Mutational analysis of a minibinder against the LeuA allosteric domain

The target was the allosteric (dimerisation) domain of a LeuA-type 2-isopropylmalate synthase from an Actinomycetes bacterium. Its binding site comprised a face of β-sheet with adjoining helices and loops, and the binder was a helical protein of 94 residues.

Target sequence: MTHQLYFKVCGYKVVSERSTREGARVQAIVEVEVARAFVRRAATGVGPVHALDNALRLCLEERFPEIEGVRLSDYRVSVVDAADGTGARVKVLVEAADGHGRWAAERTSPNILEASFEALCETAATGIERGRSILAGSNGLDKRAAS

Starting binder sequence: SEERKETLKSFIKLLVQILYAIAWFNEEAAELASSLEVSDEELDGMSEEELEELLDELIADFRDFVDSNPEQSEQMQEILNKFEEIIERYRSNS

This is the structural model for those sequences.
Amino acid sequence: MTHQLYFKVCGYKVVSERSTREGARVQAIVEVEVARAFVRRAATGVGPVHALDNALRLCLEERFPEIEGVRLSDYRVSVVDAADGTGARVKVLVEAADGHGRWAAERTSPNILEASFEALCETAATGIERGRSILAGSNGLDKRAAS
Amino acid sequence: SEERKETLKSFIKLLVQILYAIAWFNEEAAELASSLEVSDEELDGMSEEELEELLDELIADFRDFVDSNPEQSEQMQEILNKFEEIIERYRSNS
Repeated sequence: MTHQLYFKVCGYKVVSERSTREGARVQAIVEVEVARAFVRRAATGVGPVHALDNALRLCLEERFPEIEGVRLSDYRVSVVDAADGTGARVKVLVEAADGHGRWAAERTSPNILEASFEALCETAATGIERGRSILAGSNGLDKRAAS
Repeated sequence: SEERKETLKSFIKLLVQILYAIAWFNEEAAELASSLEVSDEELDGMSEEELEELLDELIADFRDFVDSNPEQSEQMQEILNKFEEIIERYRSNS
């Protein structure tokens, strides 16, 4: 929800491939709409969530350089019962940080990639918002500086 | 039954997905997940008994992995304990 102020998710794809020599390598492709333009980027990671985060950042970095100051500081998964008692779901918490604080997003789904990606998008959007607020305050101080 | 088979398949898929997700910070978890990966086609071809056996094997493999990696194991132990609890409850009610 919050991320829609900055971008809309069009889709993602994850391709897992076994690589015994370079470790586990996964590719993710993420497509978003930013300022009415579609941006599609691919990235790799040691697992699907890492690859999704990398690809999402590549989609956002040109328009939102603030994302460079955002780092993921925690990723937690817990298993929860399905509401009807006949299955399992996962609850995902993603924590991110910048030089000024930490924040988190939490999502629940029977599909861990969906929960993880939605949480990643939310933490990214919050990080962009935080960075823009910091920059706006800084610009105001600069305007008052005498030349 | 078909309902029971679908539930068993969902447990299997979720367990493998969890291993892949935590691979972000654990290369051995990624290797394990890759070795345990089962396609939808393979699962659809299994009997209920075969699905039960596969689930037990996956849980045992995951438990062995957790026991072998104590410095990374607290979250994984919580995941496994909860997952086993849910499965045991499901089996008791069926």

All structures and effects on binding reported here came from computation, not experiment. Each variant was made from, and compared with, the best design so far, termed the template.

1. The A60G variant's predicted affinity stayed level with the template's. Neither residue at this position in helix 4 made steady contact with the target, and the template was kept.

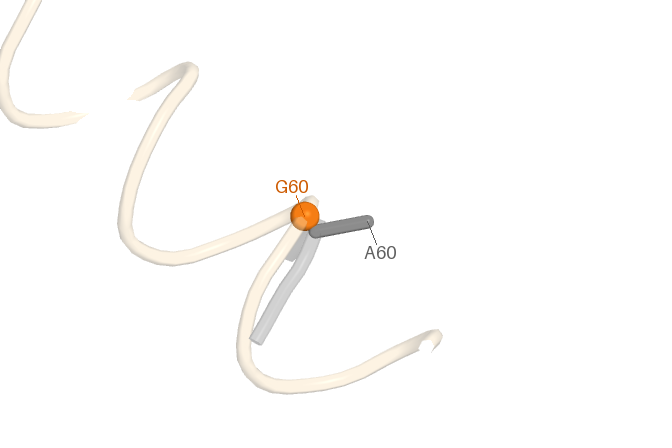
A60G, with no target residue near enough to draw; close-ups show the old side chain in gray, the new in orange and target residues in blue. Only one of the repeated predictions is pictured each time, with dashes for its possible hydrogen bonds; the text counts only contacts that most of the models share.

2. Upon A23S, the complex was predicted to form about as readily. Alanine and serine alike only grazed target V46 and G47 from helix 1, and the mutation was not retained.

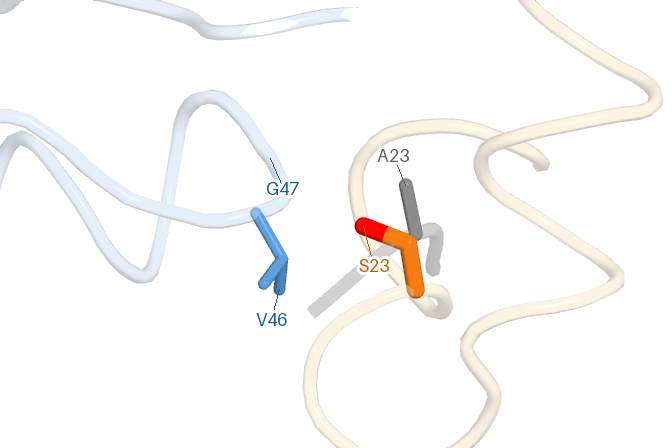
A23S beside target V46 and G47.

3. With Q17D, W24F and I79V, modelled recognition continued essentially unaltered. In helix 1, D17 still met target I112, while F24 kept target H50 and L72 but lost V49, D53 and Y75. In helix 5, the shorter V79 held target V79 but not V77. These smaller side chains were tolerated together but not adopted.

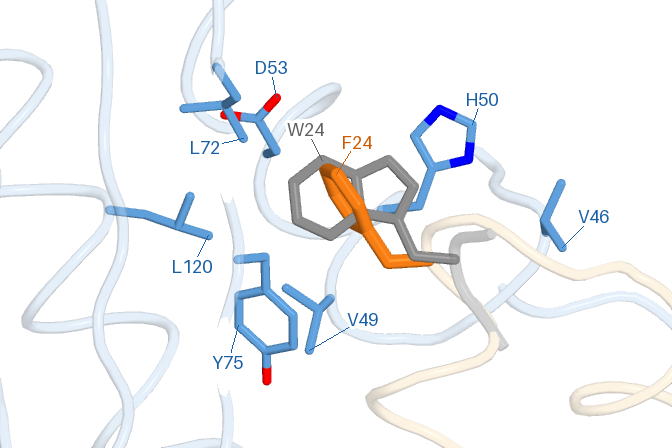
W24F among target V49, H50, D53, L72 and Y75.

4. The R89K variant's computed affinity roughly matched the template's. Lysine preserved the positive charge and the salt bridge from helix 5 to target D81. Binder I18 also gained target V77 and I112, and binder F25 gained D74, without evident benefit. Arginine remained.

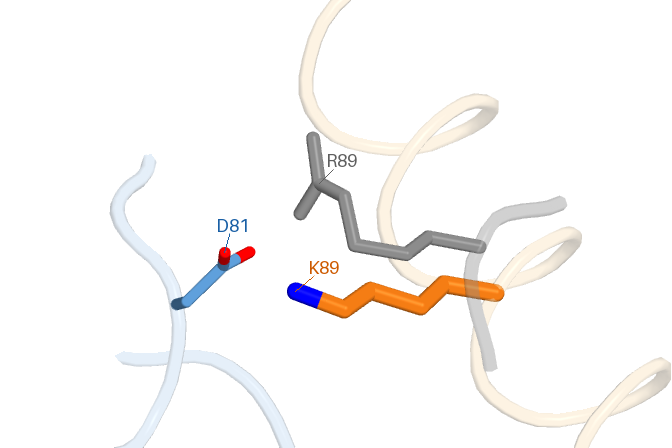
R89K near target D81.

5. Upon F11Y, I18K and R89Y, the complex was predicted to form far less readily, and the variant was discarded. In the template, helix 1 had set F11 on target G87 and A88 and I18 on V90, while R89 paired with D81. The variant could not be docked reliably. Burying a lysine against valine may have been costly, but its effect was not isolated.

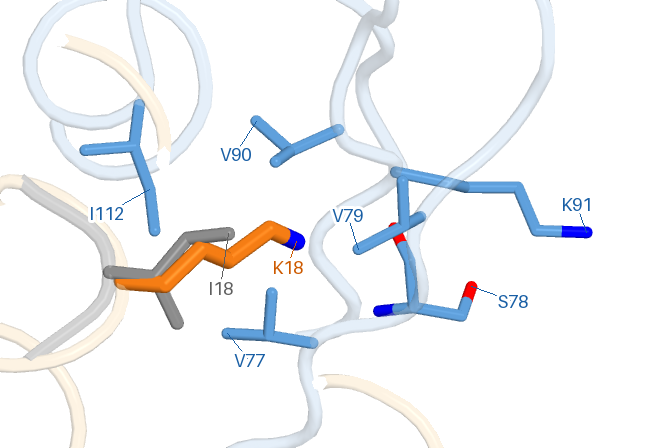
I18K laid onto the earlier pose, near target V77, V79, V90 and I112.

6. With S35E, Q75V and K82W, predicted recognition deteriorated sharply, and no dependable pose emerged. S35 in helix 2 had lacked steady contacts. In helix 5, Q75 had lain against target R76 and hydrogen-bonded to the V77 backbone, and K82 had met V79 and D81. Removing polar groups along this strand was a possible cause. All three mutations were dropped.

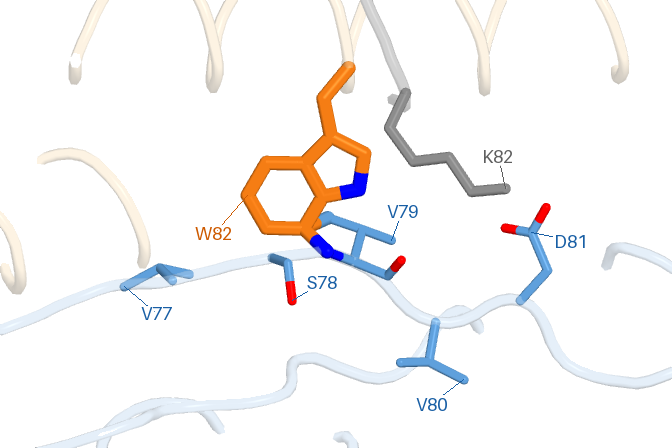
K82W beside target residues V77 to D81.

7. The K82T variant's predicted affinity stayed near the template's. Threonine kept the contact with target V79 but gave up the salt bridge to D81, suggesting that this charge pair contributed little. The template stood.

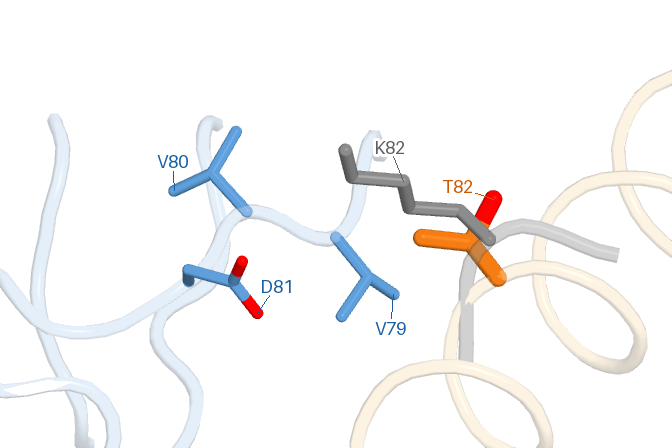
K82T near target V79, V80 and D81.

8. Upon R89Q, the modelled complex formed about as readily. Neutral glutamine lost the salt bridge to target D81 and found no other steady partner. This bridge too seemed individually dispensable, although R89 was kept.

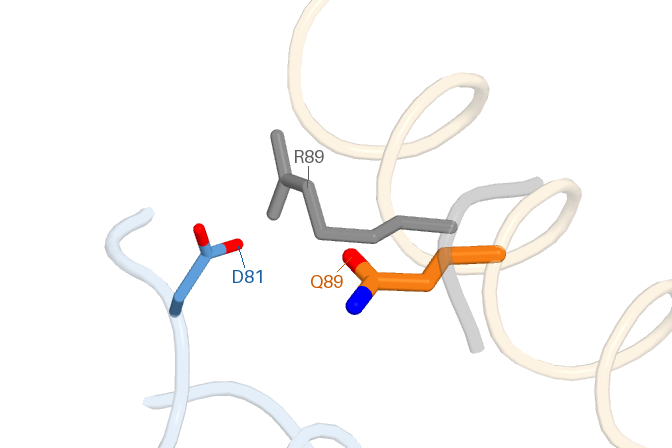
R89Q near target D81.

9. With K82Q, predicted recognition improved. Where lysine had rested on target V79 and paired with D81, glutamine lay against S78 and hydrogen-bonded to the V79 backbone. Because threonine had also shed the charge without benefit, the gain probably came from a longer, amide-bearing side chain reaching the strand's backbone. K82Q entered the template.

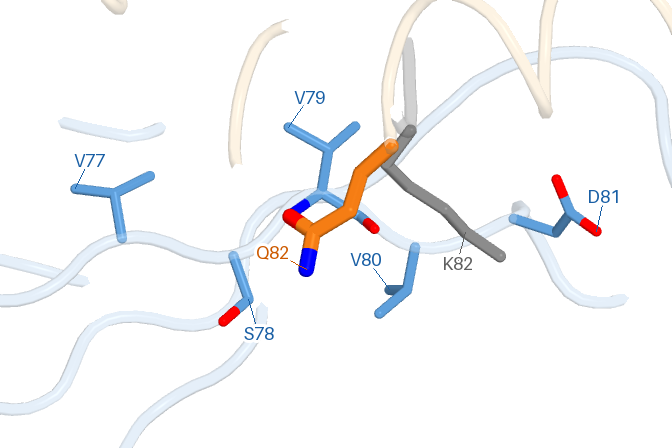
K82Q beside target S78, V79 and D81.

10. The A30Y variant's predicted affinity rose above the template's. Alanine in helix 2 had scarcely reached target V46, whereas tyrosine packed against both V26 and V46. The ring probably covered nonpolar surface that had been left open, and it was carried forward.

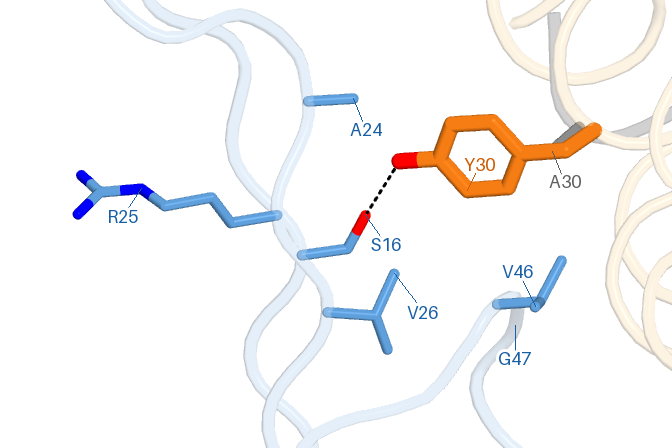
A30Y near target R25, V26, V46 and G47.

11. Upon Q75N, the complex was predicted to form much less readily. Asparagine, shorter by a methylene, retained both the packing on target R76 and the hydrogen bond to the V77 backbone. The contacts therefore did not explain the loss, and the variant was set aside.

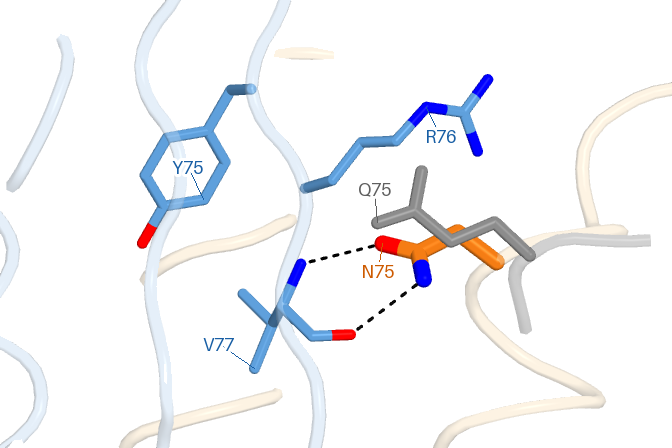
Q75N beside target Y75, R76 and V77.

12. With Y20K, Q75N and I86V, computed recognition improved. K20 in helix 1 met target P48 as tyrosine had, and N75 kept its partners. V86 in helix 5 held target V80 and D81 but lost V79 and A88. Elsewhere, binder Y30 gained P48, T7 lost its hydrogen bond to the T86 backbone, and I18 lost V77. Since Q75N alone had been harmful, its effect apparently depended on the accompanying mutations, though the contacts did not show how. All three joined the template.

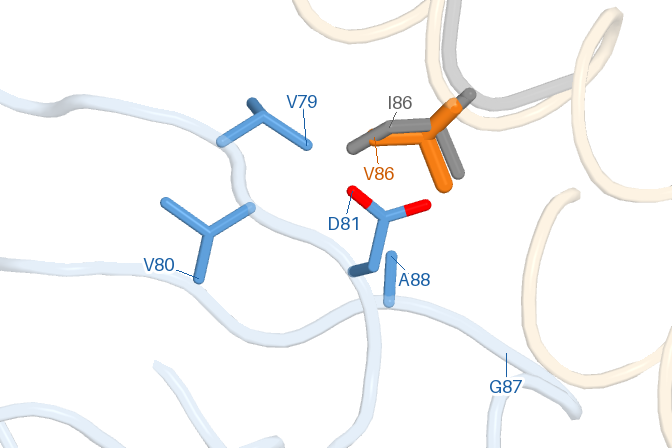
I86V near target V79, V80, D81 and A88.

13. The L14P, A23G and I79N variant's predicted affinity sank far below the template's, with no trustworthy pose. Binder L14 had packed on target A88 and V90, A23 had skimmed V46 and G47, and I79 had covered V77. Proline and glycine could both have destabilised helix 1, while asparagine put a polar group at a nonpolar contact. These effects were inseparable, and the template was unchanged.

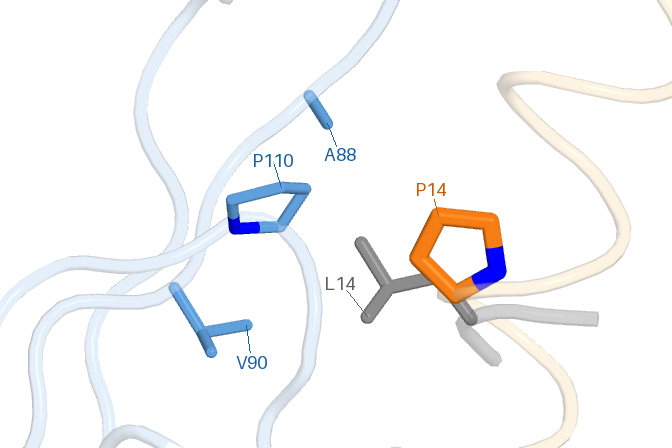
L14P laid onto the earlier pose, near target A88, V90 and P110.

14. Upon S10I, A21G and E31R, the complex was predicted to form far less readily, and its arrangement was uncertain. In helix 1, S10 had brushed target G87 and A21 had sat against Y75 and I112. In helix 2, E31 had hydrogen-bonded to the backbone of target A24. Losing alanine's methyl or reversing a charge near target R25 might have contributed. None was kept.

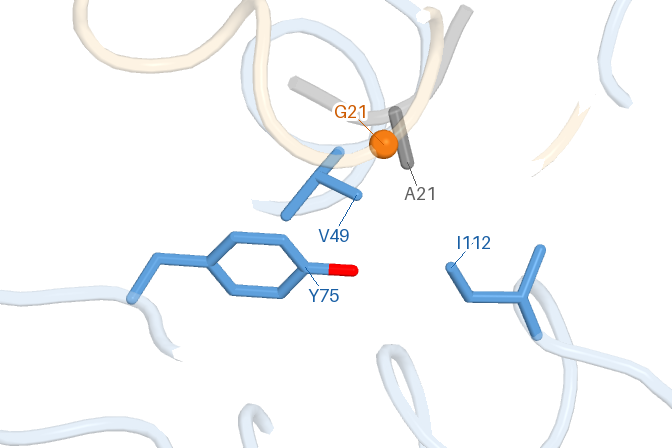
A21G near target V49, Y75 and I112.

15. With A21W, modelled recognition deteriorated severely. Tryptophan kept target Y75 and I112 and added P48 and V77, but the binder shifted. Binder I18 lost target V90, K20 lost P48 and W24 lost V49. New contacts, including hydrogen bonds from binder T7 and Q17 to the target backbone, did not compensate. The indole was probably too large for this space, so alanine stayed.

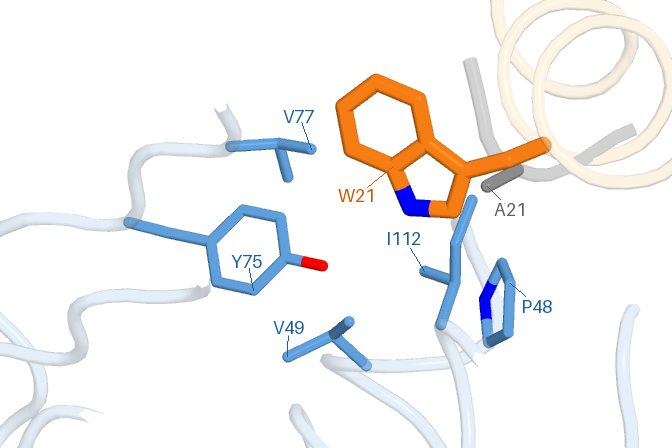
A21W with the old binder laid onto the new pose, near target P48, Y75, V77 and I112.

16. The T7V, Q17A and W24Y variant's predicted affinity exceeded the template's. Along helix 1, V7 packed on target T86 as threonine had, and A17, like glutamine, only grazed I112. Y24 kept target V49, H50, D53 and L72, lost L120, and added a hydrogen bond to D53. Binder F25 also gained target D74. The new bond, which a tyrosine hydroxyl is well suited to donate, was a plausible but unisolated source of the gain. All three were adopted.

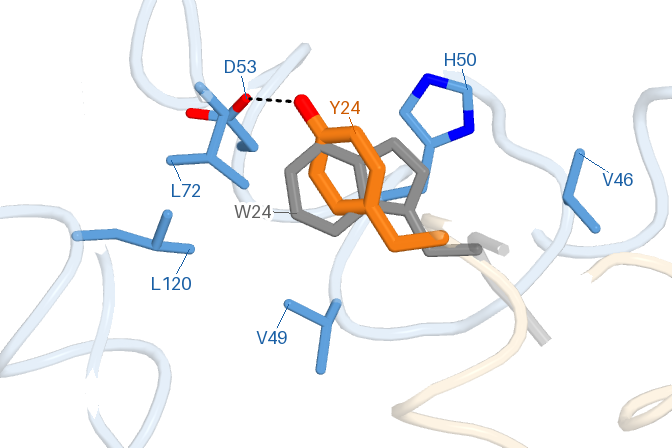
W24Y among target V49, H50, D53 and L72.

17. Upon A21W, S34E and A60G, the complex was predicted to form much less readily. Binder positions 34 (helix 2) and 60 had no steady contacts before or after. W21 added target P48 and L113 to Y75 and I112, but binder I18 lost I112, K20 lost P48, and Y24 lost its hydrogen bond to D53. Given variants 1 and 15, crowding by tryptophan was the likeliest cause. The template was kept.

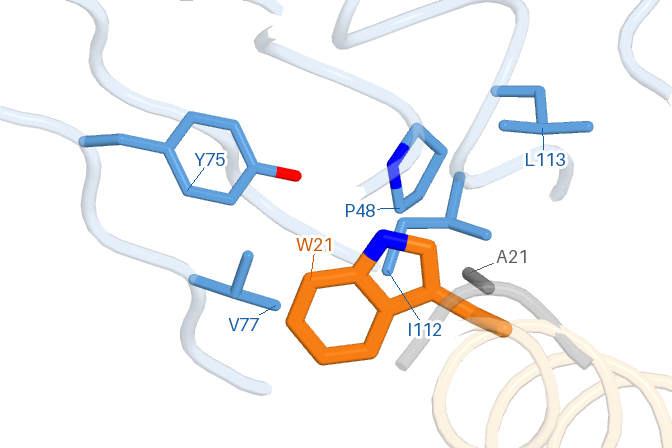
A21W with the old binder laid onto the new pose, near target P48, Y75, I112 and L113.

The best design was variant 16, carrying T7V, Q17A, Y20K, W24Y, A30Y, Q75N, K82Q and I86V. Its interface was modelled with confidence, and its predicted binding far surpassed that of the starting design.

Final binder sequence: SEERKEVLKSFIKLLVAILKAIAYFNEEAYELASSLEVSDEELDGMSEEELEELLDELIADFRDFVDSNPEQSENMQEILNQFEEVIERYRSNS

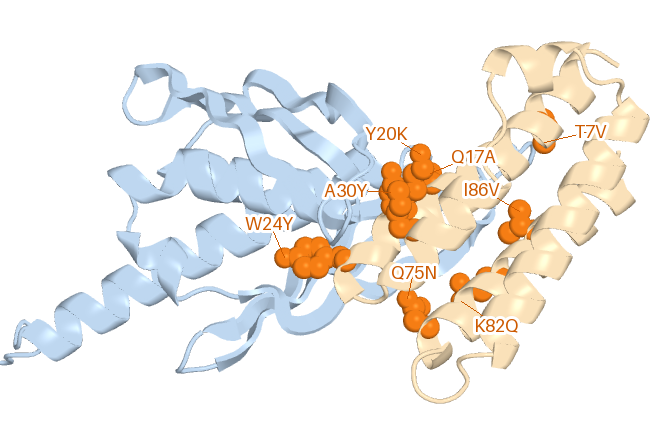
The final complex, with the target in pale blue, the binder in pale orange and side chains differing from the start as orange spheres.

Overall, the predictions favored a nonpolar face on helix 1, with binder F11, L14 and I18 covering target G87, A88, V90 and I112, and a small alanine at position 21 against Y75 and I112. The best design placed aromatics at binder positions 24 and 25 near target L72, with Y24 bonding to D53, and a tyrosine at position 30 to reach target V26. On helix 5, the predictions favored glutamine at position 82 for the backbone of target V79, alongside nonpolar residues at 79, 83 and 86. An amide at position 75 bonded to the backbone of target V77, although asparagine succeeded only with Y20K and I86V. Either salt bridge to target D81 could be spared singly. The predictions argued most directly against tryptophan at position 21 and, from combined mutations only, against proline or glycine in helix 1 and charged or polar replacements for binder I18 and I79.